Side-chain swaps in a minibinder against a DUF6998 protein

The target was a DUF6998 domain-containing protein from Morganella psychrotolerans.

Target sequence: MLESMGHIELLSLHADILAQLRSKNILRTSNNPTGDYAEWLISQIFGMELCNNSAAGIDAIDSDGNRVQIKARRVISGSHARNLSALRNYNNAEFDYLIAVIFDEKYNVIEAYKISHEVIGKYAKYSKHVNAHIITLKGEILSECCVVDIRKTIIEDAVLLNTE

Starting binder sequence: GKAQRLFEQYKEQILEEIEEIMNSDYDFEEAKEQLYSLFDKYLDEIMEGADDDDEGLEIFAEMAKLFNEKIDELEARQ

Folding the sequences together gives this model.
């Protein structure tokens, strides 16, 4: 039981879990796992090929050859925040669509959307100095015809992946 | 909120890592890419702690301001 473990044991277990996820190729970096897991999960569910190091702002190529960015946010209990992480290379049209995934604290998918490149430009805020767009996945953006709710597909297939 | 506390905790570390990039052997485009990657890394960590979207946007703006001077300095070196 985790409650009986001391701080050394808990931190060591945490490190072992992350190392195991890396050995399974679920995580590709030692950064915060949210982004790596989202990329792996989406690639498995939709049959996408992940790009090395996300160079040029492209995380994956889908089966039709589309260039895909994948952004994820993990929200802590009680948070309703839906800001996604920074979007790079929007102005260069170097990706065709975005997949956005919102995880709860336990990494369950609570929202997920496929969002066309055009919709991002309507709703994102831009900062020239860091050359990045930030998008808030809340409100009118979710009603756009080019924003497709994909949560159900993801959670159904994620369960199958975990048992396989 | 928690995100603002995390930003203040990380600020000195961010500045140290920025200086490492600025003092490295990177050419202009490489240094700029490294600064963008650093911005994205810390933004992701700090934004997870945001209480609401307004706090998240404030953190984005503060992070951009923190990096602004260094990116301008890098451009001026060209």
């Amino acid at each position: 039981m985790l409650e009986s473990m001391g701080h050394i044991e808990l931190l060591s277990l945490h490190a072992d879990i992350l190392a195991q996820l890396r050995s399974k190729n679920i995580l590709r970096t030692s950064n915060n796992p949210t982004g790596d897991y989202a990329e792996w999960l989406i690639s498995q569910i939709f049959g996408m090929e992940l790009c090395n190091n996300s160079a040029a702002g492209i995380d994956a190529i889908d089966s039709d050859g589309n260039r895909v960015q994948i952004k994820a946010r993990r929200v802590i209990s009680g948070s309703h925040a839906r800001n996604l992480s920074a979007l790079r290379n929007y102005n260069n049209a170097e990706f065709d669509y975005l997949i956005a995934v919102i995880f709860d604290e336990k990494y369950n998918v609570i929202e997920a959307y496929k969002i066309s490149h055009e919709v991002i430009g309507k709703y994102a805020k831009y900062s020239k100095h860091v050359n990045a767009h930030i998008i808030t996945l809340k409100g009118e953006i979710l009603s756009e015809c080019c924003v497709v709710d994909i949560r159900k597909t993801i959670i159904e297939d994620a369960v199958l992946l975990n048992t396989e | 909120g928690k995100a603002q506390r995390l930003f203040e905790q990380y600020k000195e570390q961010i500045l140290e890592e920025i200086e490492e990039i600025m003092n490295s052997d990177y050419d202009f485009e490489e240094a700029k890419e490294q600064l963008y990657s650093l911005f994205d890394k810390y933004l992701d960590e700090i934004m997870e702690g945001a209480d609401d979207d307004d706090e998240g946007l404030e953190i984005f703006a503060e992070m951009a301001k923190l990096f602004n001077e260094k990116i301008d300095e890098l451009e001026a070196r060209q």

All structures and outcomes here came from computational prediction, and none was confirmed by experiment.

The first step put alanine in place of the binder's Glu48, glutamate in place of Asp52 and tyrosine in place of Gly56. The predicted verdict was that binding worsened. Glu48, on helix 2, had made a salt bridge to the target's Arg74 and hydrogen bonds to Asn32 and Thr34, while the other two only grazed the target. The variant could not be placed reliably, so the cause was unclear. The starting design remained the baseline.

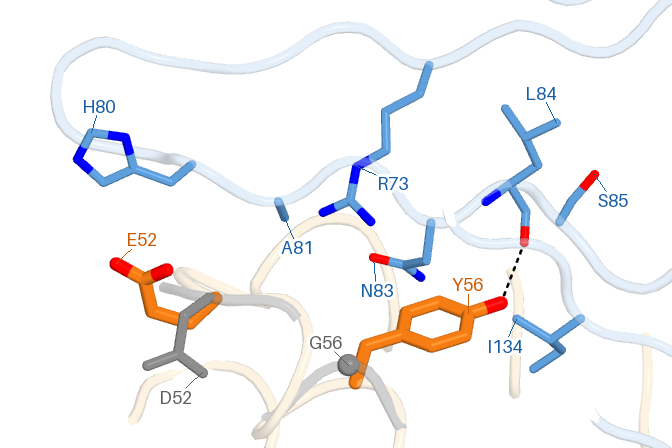
Tyrosine in place of Gly56 and glutamate in place of Asp52 near the target's Ala81 and Asn83, with old side chains gray, new ones orange and target residues blue. Throughout, dashed lines are the polar contacts of just the one model drawn; the text follows the consensus of the predictions, so the two can differ.

With alanine in place of Asp40 and arginine in place of Phe67, the model reckoned the binder far weaker than the baseline. Asp40, on helix 2, had formed a salt bridge with the target's Arg88, and Phe67, on helix 3, had brushed its Val130. No dependable pose emerged, but losing a charge pair or bringing a charge beside a hydrophobic side chain could each have been costly.

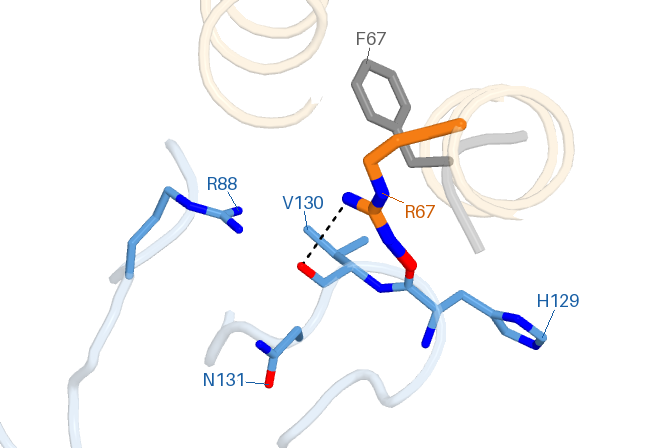
Arginine in place of Phe67, with the target's Arg88, His129, Val130 and Asn131.

Tyrosine in place of Leu43 was predicted to be about neutral for binding. The leucine, on helix 2, had rested against the target's Ala86, and the tyrosine lay against Ile134 instead. One hydrophobic contact seemed to have been traded for another, and the baseline stood.

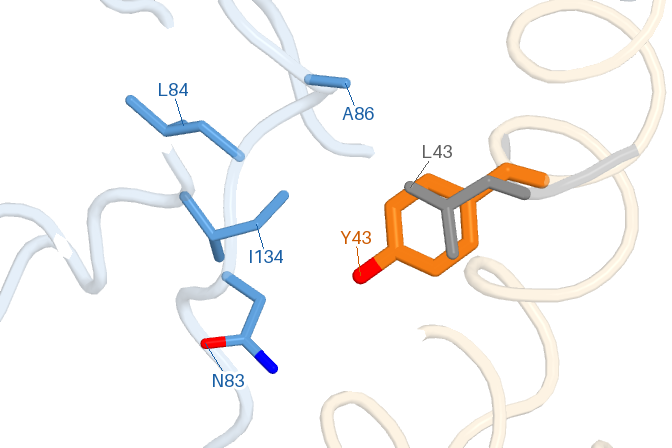
Tyrosine in place of Leu43, with the target's Ala86 and Ile134.

Tyrosine in place of Phe67 pushed predicted binding upward. Where the phenylalanine had only skimmed the target's Val130, the tyrosine packed against it, although the binder's Glu45 lost its packing with the target's Asn32. A better-seated ring was a plausible reason for the gain. This variant became the baseline.

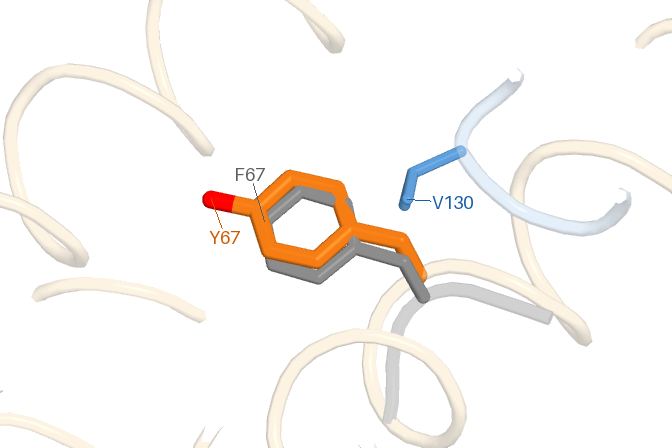
Tyrosine in place of Phe67, beside the target's Val130.

The binder bearing phenylalanine in place of Leu43 was expected to engage the target less tightly than the baseline. The leucine had been lying against the target's Ser85, and the variant had no trustworthy pose. Since tyrosine had been tolerated here, albeit before the swap at 67, bulk alone was a poor explanation. Leucine stayed.

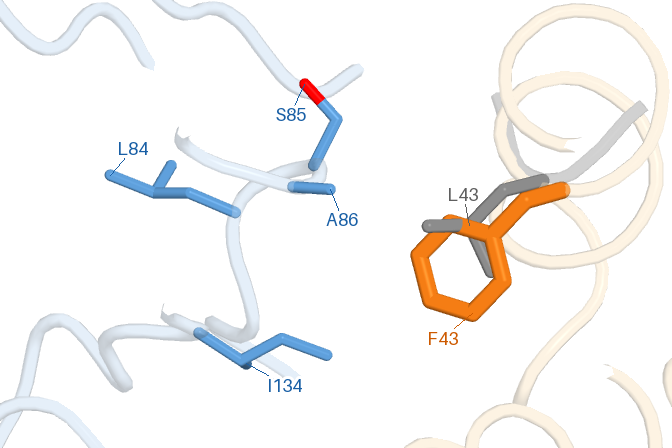
Phenylalanine in place of Leu43, with the target's Leu84, Ser85, Ala86 and Ile134.

With leucine in place of Met47 and glycine in place of Asn68, computed affinity was far higher. Leu47, on helix 2, kept the backbone hydrogen bond to the target's Arg73 and added packing against Asn83. Gly68, on helix 3, gave up the asparagine's hydrogen bond and packing with the target's His129. Elsewhere, the binder's Asp53 gained a backbone hydrogen bond to Asn83, and Tyr67 came away from Val130. The binder may have settled more snugly around Asn83, though neither swap could be credited alone. Both entered the baseline.

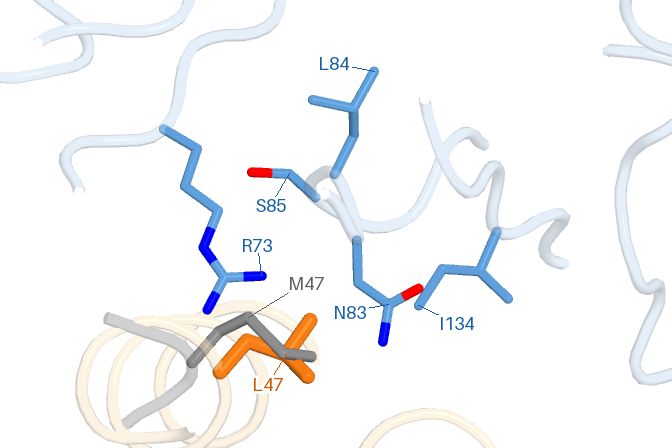
Leucine in place of Met47, with the target's Arg73, Asn83 and Ile134.

Next came asparagine in place of Asp44 and glutamine in place of Lys65, and the modelled verdict was worse binding. Asn44, on helix 2, preserved a hydrogen bond to the target's Ser85, and Gln65, on helix 3, made a new one to His129. The binder's Leu43 and Ala50 also gained contacts, while Asp53 lost its packing on the target's Arg82. The contacts did not readily explain the decline, and neither swap was kept.

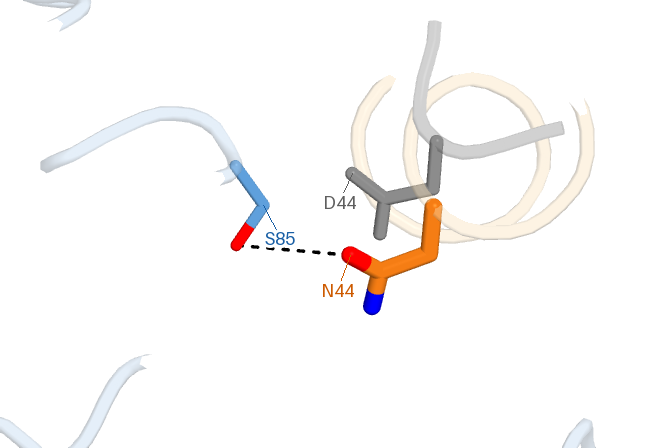
Asparagine in place of Asp44, beside the target's Ser85.

By the model's reckoning, glutamate in place of Asp40 with glutamine in place of Leu43 made a much weaker binder than the baseline. The longer acid lost the salt bridge to the target's Arg88, which paired with the binder's Glu33 instead. Gln43 packed against the target's Ser85 and hydrogen-bonded to the backbone of Ala86. Keeping the charge at 40 had not preserved the bridge, which suggested that reach mattered, though the polar glutamine may have shared the blame.

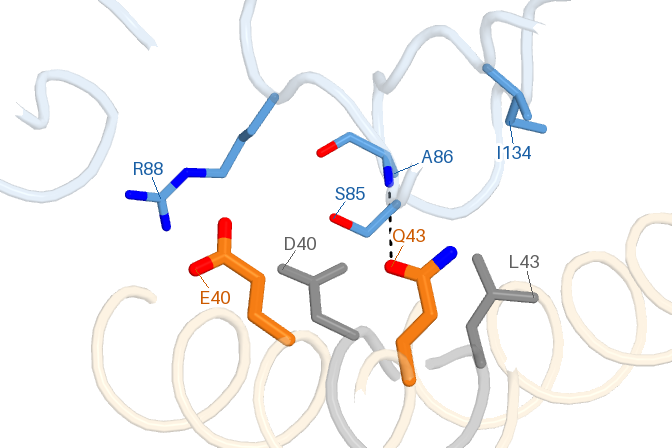
Glutamine in place of Leu43 and glutamate in place of Asp40, with the target's Ser85, Ala86 and Arg88.

Asparagine in place of Leu47, tryptophan in place of Phe60 and phenylalanine in place of Ile71 were together predicted to be highly detrimental. Asn47 held the backbone bond to the target's Arg73 but no longer packed against Asn83. On helix 3, Trp60 kept the old ring's contacts with the target's Ser127 and Ile134 and spread onto Lys125 and Tyr126, while Phe71 reached Val130. Broader contact did not rescue the variant, perhaps because the larger rings fitted awkwardly or the leucine's hydrophobic surface was missed.

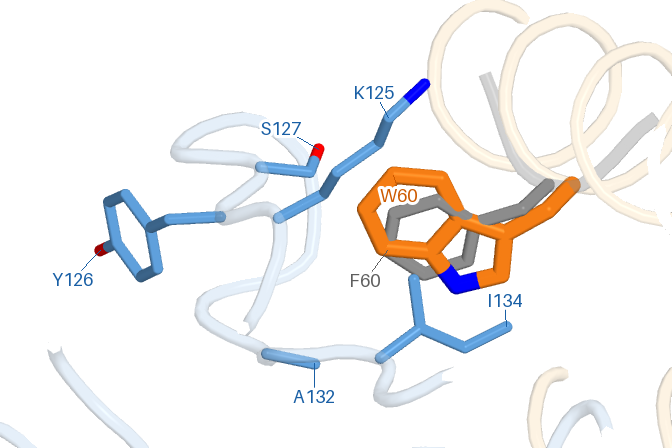
Tryptophan in place of Phe60, with the target's Lys125, Tyr126, Ser127 and Ile134.

Lysine in place of Tyr10, alanine in place of Glu48 and glycine in place of Ala64 moved computed binding up. Position 10, on helix 1, had no lasting target contact either way. Ala48 gave up the glutamate's bonds to the target's Asn32 and Arg74, and Gly64, on helix 3, only skirted Ser127, His129 and Val130, where alanine had packed against Val130. These losses did not explain the gain, but they showed that the Glu48 salt bridge was dispensable in this setting. All three swaps joined the baseline.

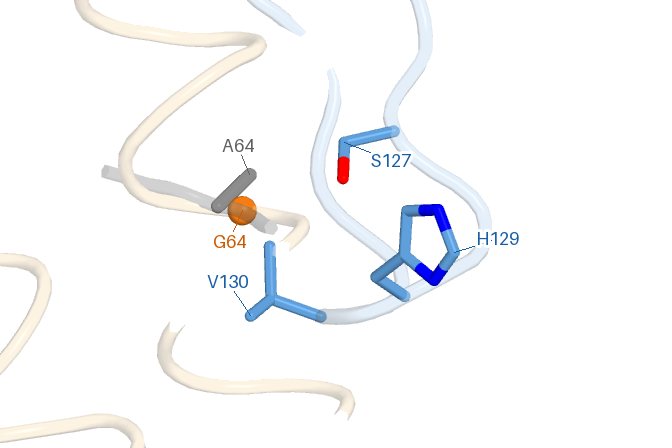
Glycine in place of Ala64, with the target's Ser127, His129 and Val130.

A binder carrying glutamine in place of Glu30, tyrosine in place of Leu57 and leucine in place of Ile59 was modelled as holding the target less tightly. Only position 57, on helix 3, made steady contact. The tyrosine stayed against the target's Lys125 and Ile134 and hydrogen-bonded to Thr136, but left Asn83. The binder's Asp53 lost packing on Lys138 and Phe60 on Ala132, though Tyr67 regained Val130. The larger ring may have unsettled its neighbors, and the baseline was unchanged.

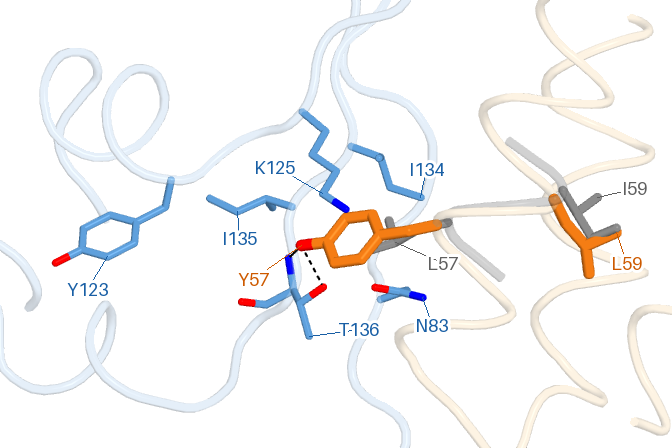
Tyrosine in place of Leu57 and leucine in place of Ile59, with the target's Asn83, Lys125, Ile134 and Thr136.

For histidine in place of Ala48, predicted affinity was similar to the baseline's. Alanine had hardly reached the target's Arg73, whereas histidine packed against it and hydrogen-bonded to the backbone of Ala72. The extra contacts brought no clear benefit, suggesting that little depended on this side chain. Alanine was retained.

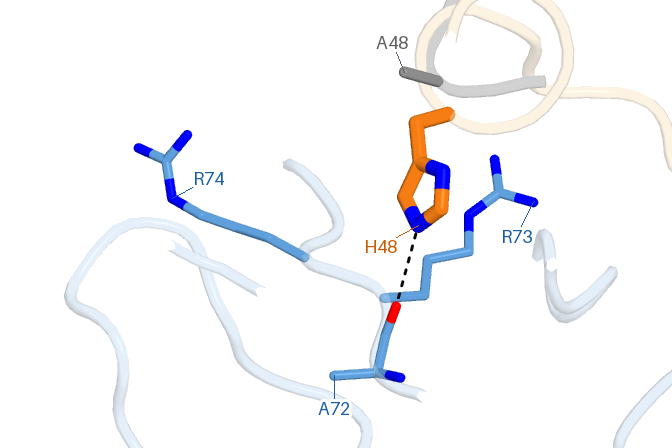
Histidine in place of Ala48, with the target's Ala72, Arg73 and Arg74.

Another step put phenylalanine in place of Ala50, glycine in place of Asp53 and valine in place of Gly68. The computed verdict was far worse binding. Asp53, on helix 3, had bridged the target's Arg73 and Lys138, hydrogen-bonded to the backbone of Arg82 and Asn83, and packed against Ala81 and Thr136. Removing that side chain was the obvious suspect. With no reliable pose, however, added bulk at loop position 50 or at 68 could not be ruled out.

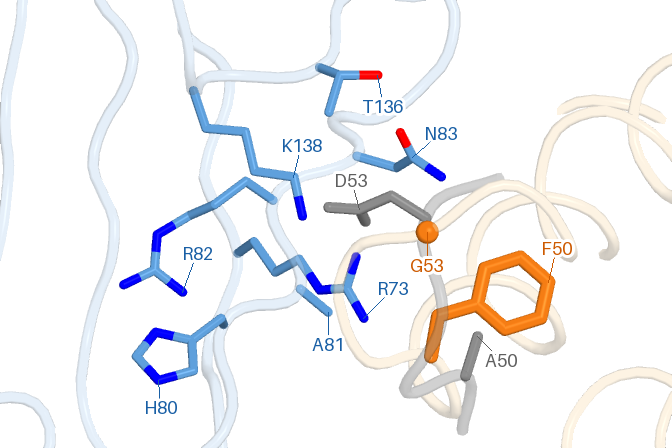
Glycine in place of Asp53 and phenylalanine in place of Ala50, laid onto the earlier design's pose, with the target's Arg73, Arg82, Asn83 and Lys138.

The model judged the variant with aspartate in place of Ala50 a weaker binder than the baseline. The backbone hydrogen bond from this loop residue to the target's Arg73 survived, but the acid formed no salt bridge, and the binder's Leu47 lost its packing on Asn83. A charge without a partner may have disturbed the local fit, and alanine stayed.

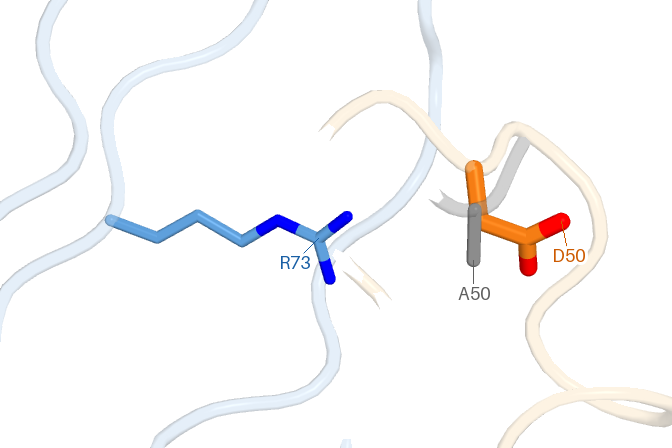
Aspartate in place of Ala50, beside the target's Arg73.

Tryptophan in place of Asp40, tyrosine in place of Asp44 and histidine in place of Gly64 were expected to be very harmful to binding. The swaps removed the acid that paired with the target's Arg88 and put rings where small residues had lightly touched its Ser85 and the stretch around Val130. No credible pose was found, so crowding and the lost charge pair remained only possible causes.

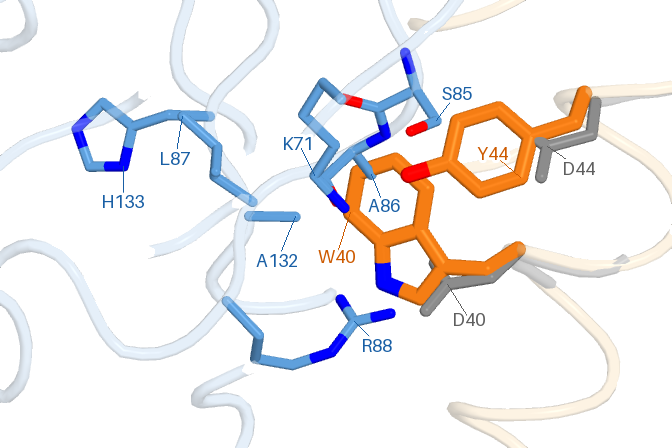
Tryptophan in place of Asp40 and tyrosine in place of Asp44, laid onto the earlier design's pose, with the target's Ser85, Ala86 and Arg88.

Arginine in place of Tyr36 with tyrosine in place of Leu43 drove predicted binding sharply downward. Tyr36, on helix 2, had packed against the target's Arg88 and Val130. The arginine still touched Arg88 and made a backbone hydrogen bond to it, but lost Val130 and brought two positive charges together. Tyr43 again lay against the target's Ile134, while the binder's Leu57 lost Asn83. Because Tyr43 alone had been neutral in the starting design, the arginine was the likelier cause.

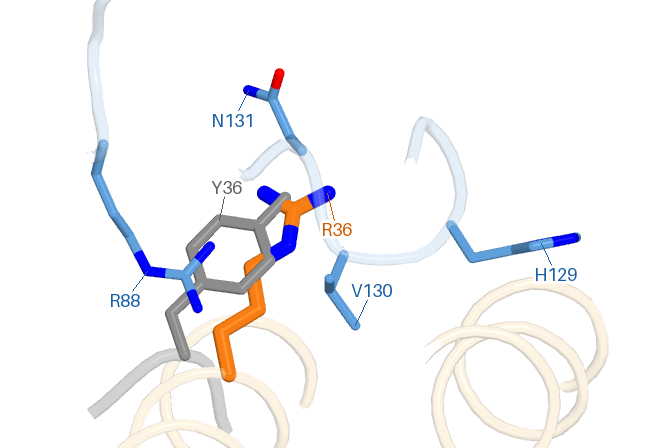
Arginine in place of Tyr36, with the target's Arg88, Val130 and Asn131.

The best design therefore carried Lys10, Leu47, Ala48, Gly64, Tyr67 and Gly68. It was predicted to bind far better than the starting design, with a confidently modelled interface.

Final binder sequence: GKAQRLFEQKKEQILEEIEEIMNSDYDFEEAKEQLYSLFDKYLDEILAGADDDDEGLEIFAEMGKLYGEKIDELEARQ

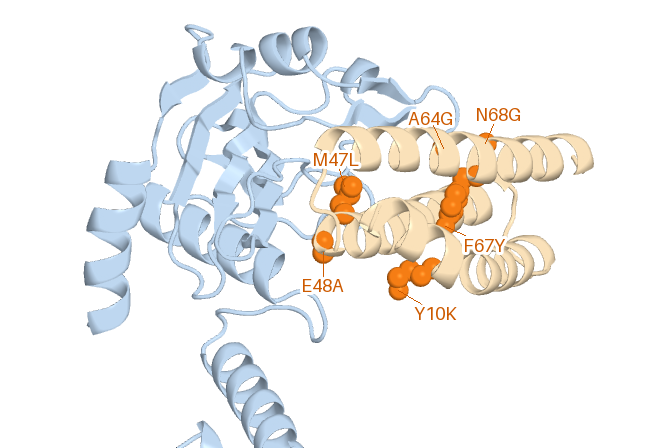
The whole final complex, with the target pale blue, the binder pale orange and side chains that differ from the start as orange spheres.

The predictions favored a binder with two well-placed aspartates: Asp53 between the target's Arg73 and Lys138, bonded to the backbone of Arg82 and Asn83, and Asp40 opposite Arg88. Every variant that replaced either was predicted to bind far worse, though always alongside other swaps. Around them, the model favored aromatic residues at binder positions 36 and 39 against the target's Val130, phenylalanine at 60 and leucine at 57 over its Lys125 and Ile134, and leucine at 47 against its Asn83. The backbone at binder positions 47 and 50 held the target's Arg73.

Tyrosine was preferred to phenylalanine at binder position 67, glycine at 64 and 68 featured in improved combinations, and 48 accepted alanine or histidine. The predictions argued against phenylalanine at 43 and aspartate at 50 and, less directly, against a positive charge facing the target's Arg88 or larger side chains at binder positions 57 and 60. Added hydrogen bonds or wider contact were not in themselves signs of better predicted binding.